Interviewer: What is the target?

Designer: A HAD family hydrolase from Paenibacillus, possibly just one domain of it. The binder is a nanobody.

Interviewer: The target sequence is: MTVLEIKGHSIPCRGLLFDKDGTLLHFMALWGGWADYILRDMEQRLAVMGAGFTVPVEKVLGTIHNPQGRVRSYDLKGPLAMATAEETNGLLAWQLYAAGVPWNEAILQVQQITNQAMFEIRSQKPAFPMPGLQNLLDACRDGGIPVAVVTSDTTDSANEHLDWMGLSSYFHAVIGRDGVKNGKPHPEMVLHACAKMGIRPEEAVVIGDSNGDMQMAKQAGCRLAVGLYQEEGPAEHLIDADLVISDYNEITIKA

The starting nanobody is: QVQLQESGGGLVQAGGSLRLSCAASEHSYTIAVVGWFRQAPGKEREFVAAIIWSVGSTYYADSVKGRFTISRDNAKRTQYLQMSSLKPEDTAVYYCAALEYGLYTSSLNDYDYWGQGTQVTVSS

Predicted complex (target, then binder):
Amino acid sequence: MTVLEIKGHSIPCRGLLFDKDGTLLHFMALWGGWADYILRDMEQRLAVMGAGFTVPVEKVLGTIHNPQGRVRSYDLKGPLAMATAEETNGLLAWQLYAAGVPWNEAILQVQQITNQAMFEIRSQKPAFPMPGLQNLLDACRDGGIPVAVVTSDTTDSANEHLDWMGLSSYFHAVIGRDGVKNGKPHPEMVLHACAKMGIRPEEAVVIGDSNGDMQMAKQAGCRLAVGLYQEEGPAEHLIDADLVISDYNEITIKA
Amino acid sequence: QVQLQESGGGLVQAGGSLRLSCAASEHSYTIAVVGWFRQAPGKEREFVAAIIWSVGSTYYADSVKGRFTISRDNAKRTQYLQMSSLKPEDTAVYYCAALEYGLYTSSLNDYDYWGQGTQVTVSS
């Protein structure tokens, strides 16, 4: 029986399930430029109309900026972290509407802005794997442990980001939000991934950076819910995690 | 905190070649763009070249296109500026720069980390 050695524990494990954004790849590396592009484009459009945002720029999407005005972090309780695509589009469209753009036109302009931001992101492919990830994936492959992605993003987007990192061949399954009826924290994504990997949920370990991932693992009856948190201080948002790591090098695979 | 260190500057005759290197003391997985700027005596610092770290796409100021080549070595976490067909107008302090998050830009105000600079002098 293959085991994970993690935080001084030996955990029997037949499969690993990973969230994507903030777990496999750096959140800010992928989405920071997206947010920055959108906010800058919006500011330019508003300025042409003799207007600006109705709130400080930091409050539009819940971003944190350096002194030069570039997005460098985000509010974990804010829209960038938590809002749906539709909610985000509504927030942005409201800013154009407040400046005098009719609502239907404001929505279309936001769609153009967000599509262009995504086009720019695709040209740079800014998916950066989290520290120690490839070493862990190699160890899982060598130890015969299947791995899967379970993400609130779409399956196609997840596959694209894995491809950018050169990691697609490691993953036995990729389950996006579009592949299930019920998203996180519902256990359905875990059940689908485990079925594709040929294991029971009780044999799987879930790794994620949000409490929704931890709750999903618990509701599915997974062996262990592991939180990933790289910042200094306690991971207070990972209430339901069994263990918290800061780096994948804290996980060792033993035969 | 990323720290950048340039090397390879010096004195060279017009028409000659020089290769600048920029090494990072530590590298964030989130460095998106690395590049070079230069500042000639009495002038403002200006964009020279940049490379998108993830994909290797390159950008050049019009004044250096065809003569300068920027490249990177992922394993060494180092970027290079190969300068050829050098002109006296290329005389400047050359600065290595890095942009942590975001899309390509030629605006110096958008770059997060800067080296100390290395002098390049092109004699006629």

Where is the site?

Designer: It spans target helices carrying A29, Y37, R40 and E120 to Q124, loops carrying H26, R70 and K125 to F128, and a strand carrying R72. Numbering is sequential along each chain, with no antibody scheme. All structures and binding changes here are computed, and none is confirmed by measurement.

Interviewer: The first round makes the binder replacement S54D, in CDR2. What happens?

Designer: The predicted effect is strongly negative. Serine hydrogen-bonds to the backbone of target Q124, whereas aspartate yields no reliable model of the complex. A carboxylate cannot donate a hydrogen bond, which may matter here. The starting design remains the current lead.

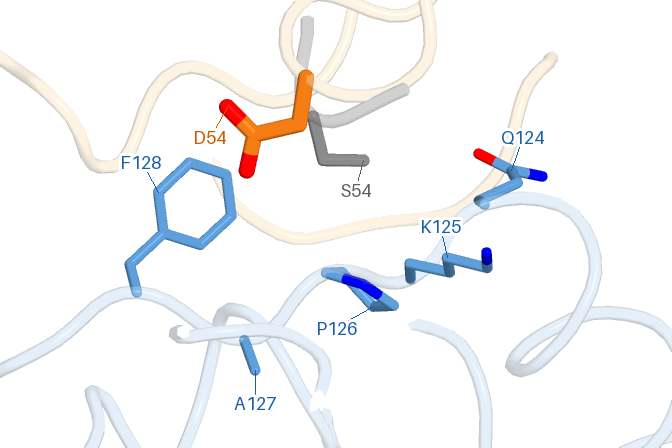
Binder S54D near target Q124 to F128, with the old side chain gray, the new one orange and target residues blue. The close-ups each come from a single predicted structure, whose polar contacts are dashed; the text follows the consensus of the predictions, so the two can differ.

Interviewer: What about S54H with Y104R in CDR3?

Designer: The pair is predicted to be severely damaging, and is dropped. Both original residues hydrogen-bond to target Q124, Y104 through its backbone. The variant cannot be placed with confidence, and neither replacement can be singled out.

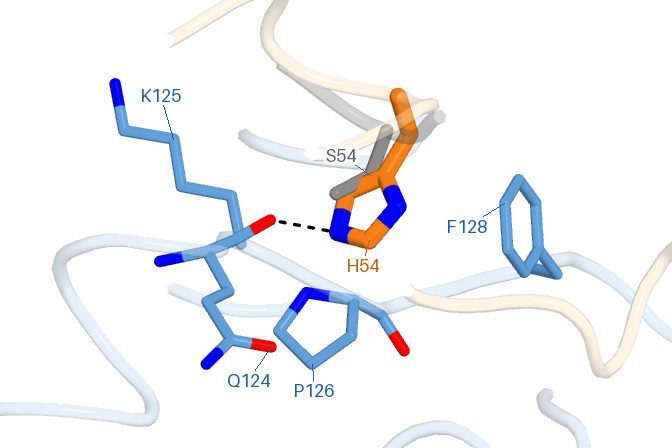
Binder S54H near target Q124, K125, P126 and F128.

Interviewer: And Y29H, in CDR1?

Designer: It is predicted to be tolerated, without displacing the current lead. Tyrosine rests against target H26 and F128, while histidine keeps only H26, so this contact with F128 seems dispensable.

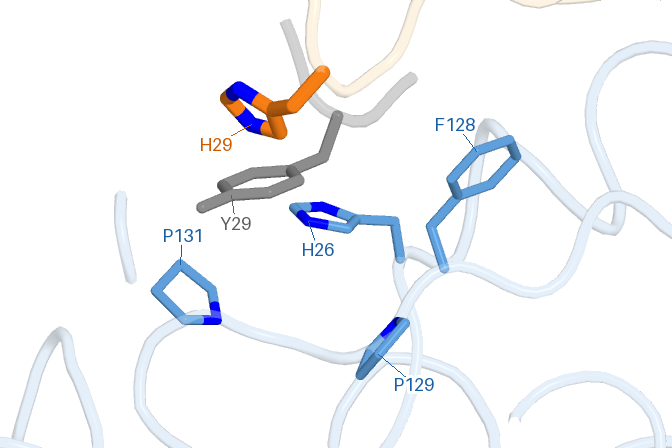
Binder Y29H near target H26 and F128.

Interviewer: How does D112P, in CDR3, fare?

Designer: Its predicted effect is negative, so D112 stays. Aspartate forms a salt bridge with target R72, but proline only grazes target N66 and Q68. The lost charge pairing is a likely cause, though proline also constrains the backbone.

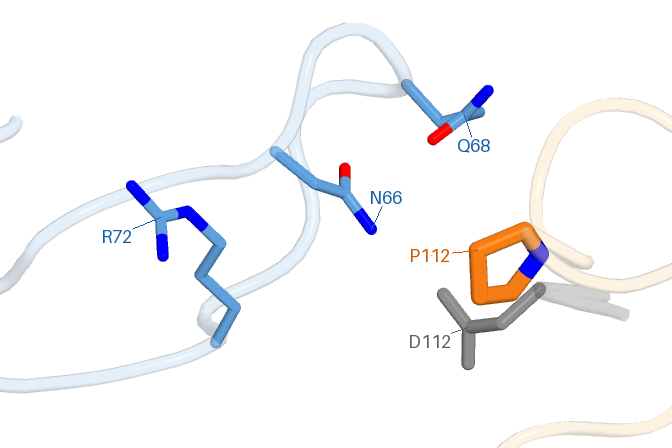
Binder D112P near target N66, Q68 and R72.

Interviewer: What does Y29M do?

Designer: The predicted effect is neutral, and the current lead stands. Methionine gives up tyrosine's packing and just brushes target F128, while binder Y101 picks up target H26. An aromatic ring appears unnecessary here.

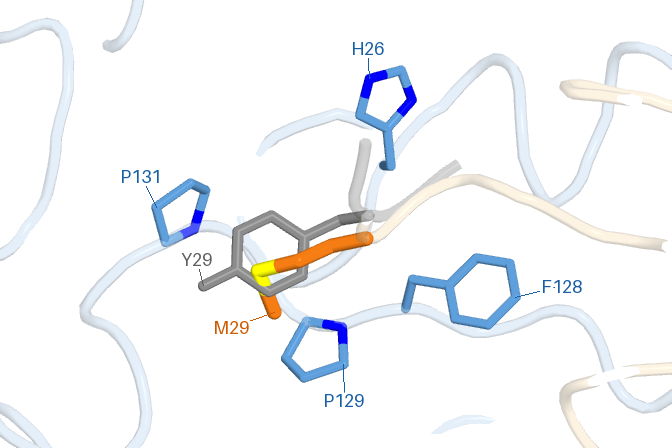
Binder Y29M near target H26 and F128.

Interviewer: Next is L103V, in CDR3.

Designer: That is predicted to be damaging, so leucine stays. Leucine lies against target Y37, E120 and I121, whereas valine meets E120 and Q124. The shorter side chain probably cannot reach the hydrophobic surface of Y37 and I121.

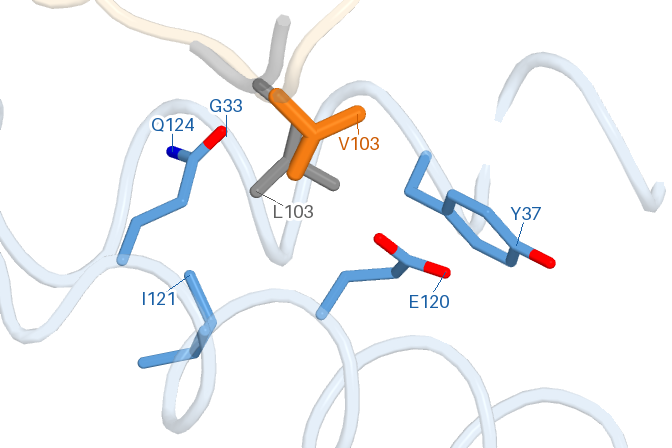
Binder L103V near target Y37, E120, I121 and Q124.

Interviewer: What comes of Y29D with A32N, both in CDR1?

Designer: The predicted effect is positive, and this becomes the current lead. D29 gives up tyrosine's packing and only skims target F128. Where alanine had no stable contact, N32 hydrogen-bonds to the backbone of target Q124 and packs against F128, although binder G102 loses its bond to Q124. The new amide contacts are a plausible explanation, but neither replacement is tested alone.

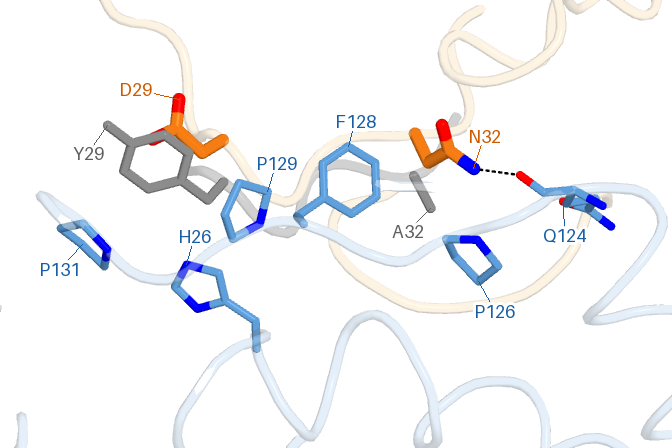
Binder Y29D and A32N near target H26, Q124, P126 and F128.

Interviewer: On that design, what about S54F?

Designer: It is predicted to be highly damaging and is discarded. Phenylalanine trades serine's hydrogen bond for packing against target F128. Binder N32 also loses its bond to target Q124, and binder V55 its contact there. The bulky ring seems to disturb its neighbors.

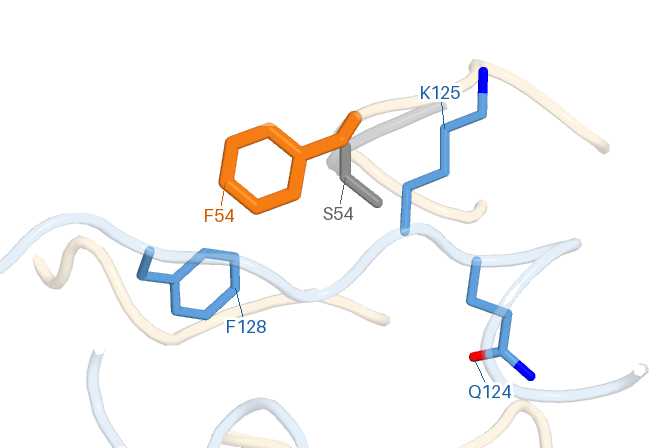
Binder S54F near target Q124, K125 and F128.

Interviewer: And G102M, in CDR3?

Designer: A large negative effect is predicted, so glycine stays. It lightly touches target G33 and Q124, while methionine presses against target D36 and R70. Binder T30 loses target H26, and N32 its bond to Q124, suggesting that the added bulk shifts the nanobody.

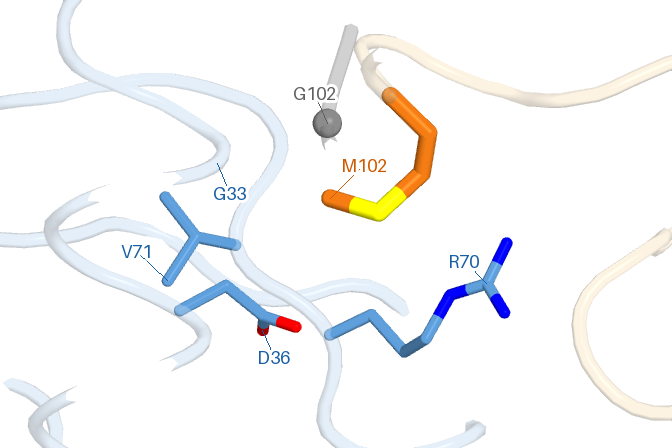
Binder G102M near target G33, D36 and R70.

Interviewer: How does S54N turn out?

Designer: It is predicted to be advantageous and joins the current lead. The hydrogen bond moves from the backbone of target Q124 to that of K125, and asparagine also packs against F128. Binder N32 now bonds to Q124 itself instead of its backbone. Binder E100 gains a backbone hydrogen bond to target R70, while binder D110 loses its salt bridge there. A compact, uncharged hydrogen-bond donor seems to suit position 54.

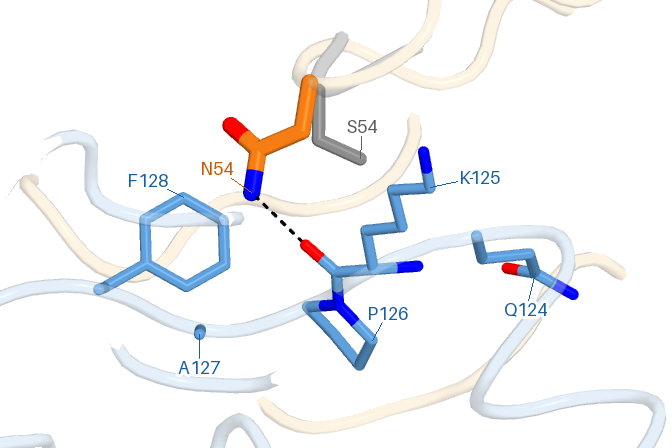
Binder S54N near target Q124, K125 and F128.

Interviewer: What about D110Q, in CDR3?

Designer: The predicted effect is negative, and D110 is kept. Glutamine preserves the packing and backbone hydrogen bond with target R70, but the salt bridge with target R40 becomes an ordinary hydrogen bond. The charge itself probably matters.

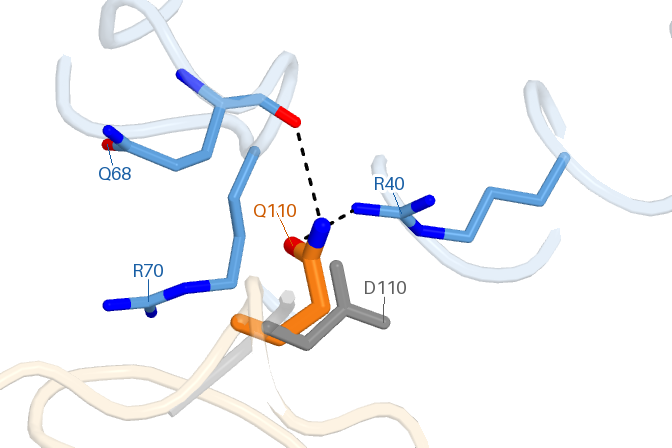
Binder D110Q near target R40, Q68 and R70.

Interviewer: And its neighbor, with N109Y?

Designer: That is predicted to be tolerated, leaving the current lead unchanged. Both asparagine and tyrosine make only glancing contact with target Q68, so the ring apparently finds little to engage.

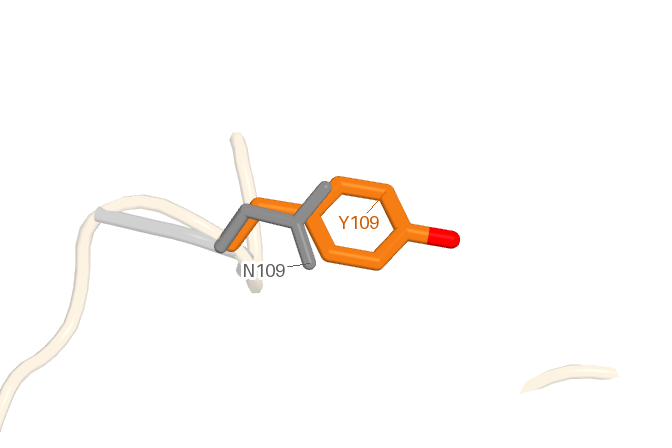
Binder N109Y, with no target residue close enough to be drawn.

Interviewer: The next round tries V33I, in CDR1.

Designer: Here the predicted effect is positive, giving a new current lead. Isoleucine, like valine, scarcely reaches target Q124, so its own contacts do not explain the gain. Binder N32, however, returns its hydrogen bond to the Q124 backbone and adds packing against target P126. The extra carbon may help position that neighbor.

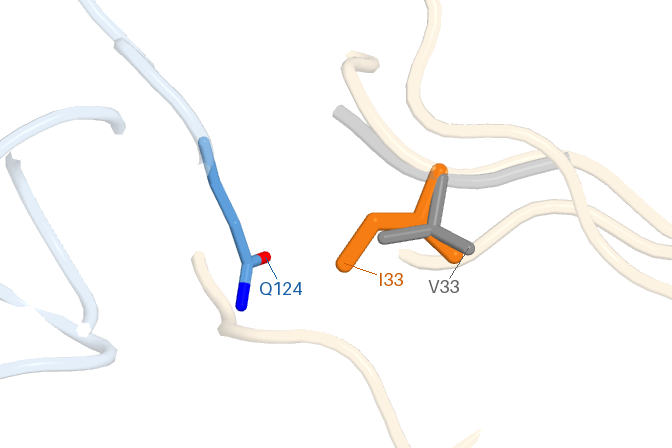
Binder V33I near target Q124.

Interviewer: What about E100D with Y113A, both in CDR3?

Designer: Together they are predicted to be damaging, and neither is kept. D100 retains the salt bridge with target R72 and the backbone hydrogen bond to R70, but loses the one to R72. A113 lacks tyrosine's faint touch on R72, and binder N32 slips off target P126. Either shortened side chain could be responsible.

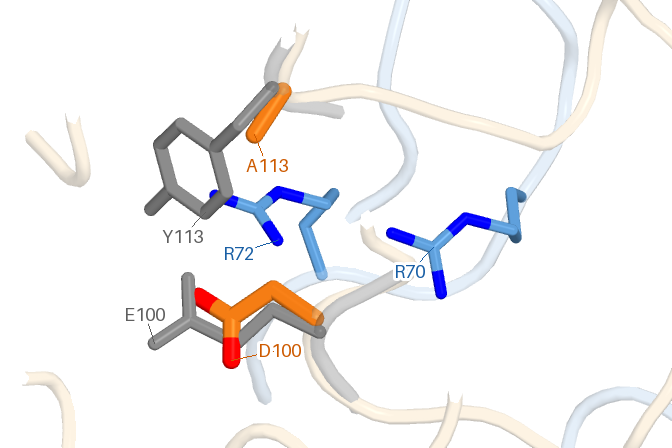
Binder E100D and Y113A near target R70 and R72.

Interviewer: How does L103Q do?

Designer: The predicted effect is sharply negative, so leucine remains. In the current lead it nestles among target G33, Y37, E120, I121 and Q124, while glutamine gives no dependable binding arrangement. A polar amide probably suits this largely nonpolar contact poorly.

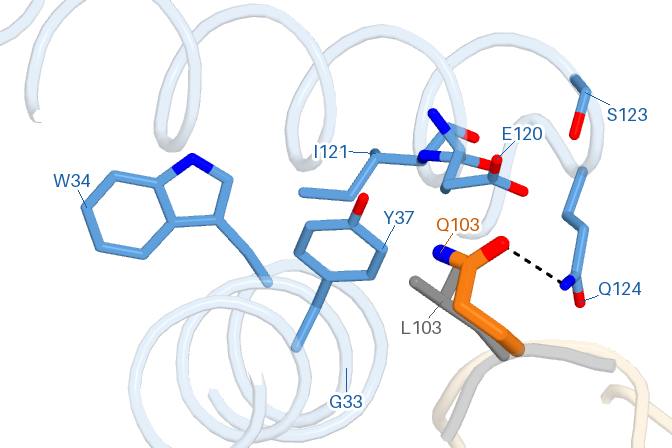
Binder L103Q near target G33, Y37, E120, I121 and Q124.

Interviewer: And T30W in CDR1 with D112K?

Designer: They are predicted to be very damaging, and both are dropped. T30 sits against target H26 and A29, and D112 now forms salt bridges with target R70 and R72. The variant has no trustworthy modelled position. Tryptophan may crowd the surface and lysine may repel the arginines, but their effects cannot be separated.

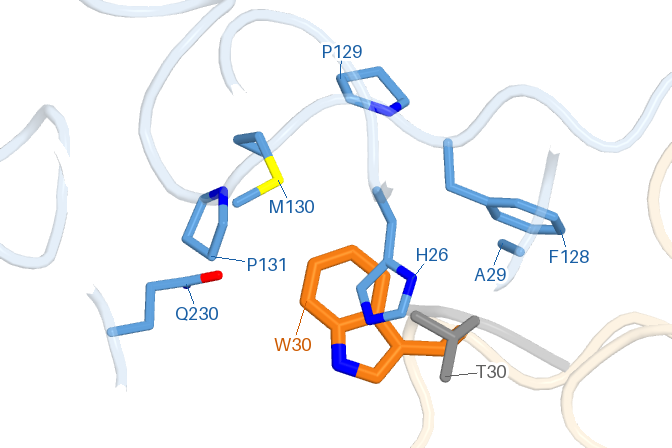
Binder T30W near target H26, A29 and F128.

Interviewer: Which design is best overall?

Designer: The one carrying Y29D, A32N, V33I and S54N. It is predicted to be far better than the start, with a confidently modelled interface.

Its sequence is: QVQLQESGGGLVQAGGSLRLSCAASEHSDTINIVGWFRQAPGKEREFVAAIIWNVGSTYYADSVKGRFTISRDNAKRTQYLQMSSLKPEDTAVYYCAALEYGLYTSSLNDYDYWGQGTQVTVSS

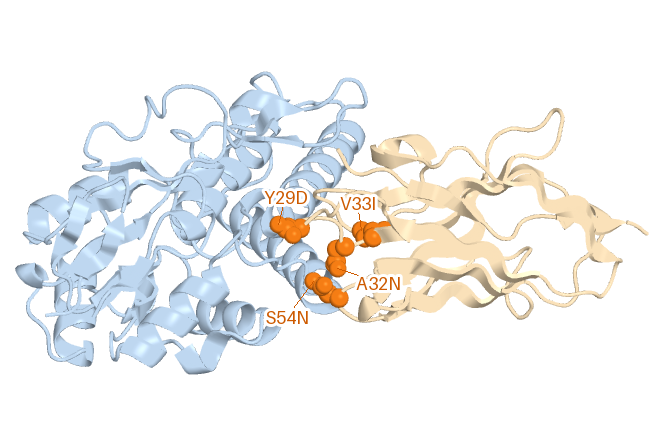
The final complex, with the target pale blue, the binder pale orange and the side chains that differ from the start as orange spheres.

Interviewer: So what does this target want from a binder?

Designer: The predictions favor compact, uncharged polar side chains along target Q124 to F128. Binder N32 and N54 supply these, bonding to the target backbone, with isoleucine preferred over valine at 33. They also favor leucine at binder 103 against target Y37 and I121, glycine at 102, and acidic residues at 110 and 112 facing target R40, R70 and R72.

Binder T30, I52, V55, L99, E100, Y101 and Y104 complete the modelled interface, though none is tested alone. Positions 29 and 109 appear permissive. The predictions argue against negative charge or an aromatic ring at 54, bulk at 102, a shorter or polar side chain at 103, and removing the acids that meet the target's arginines.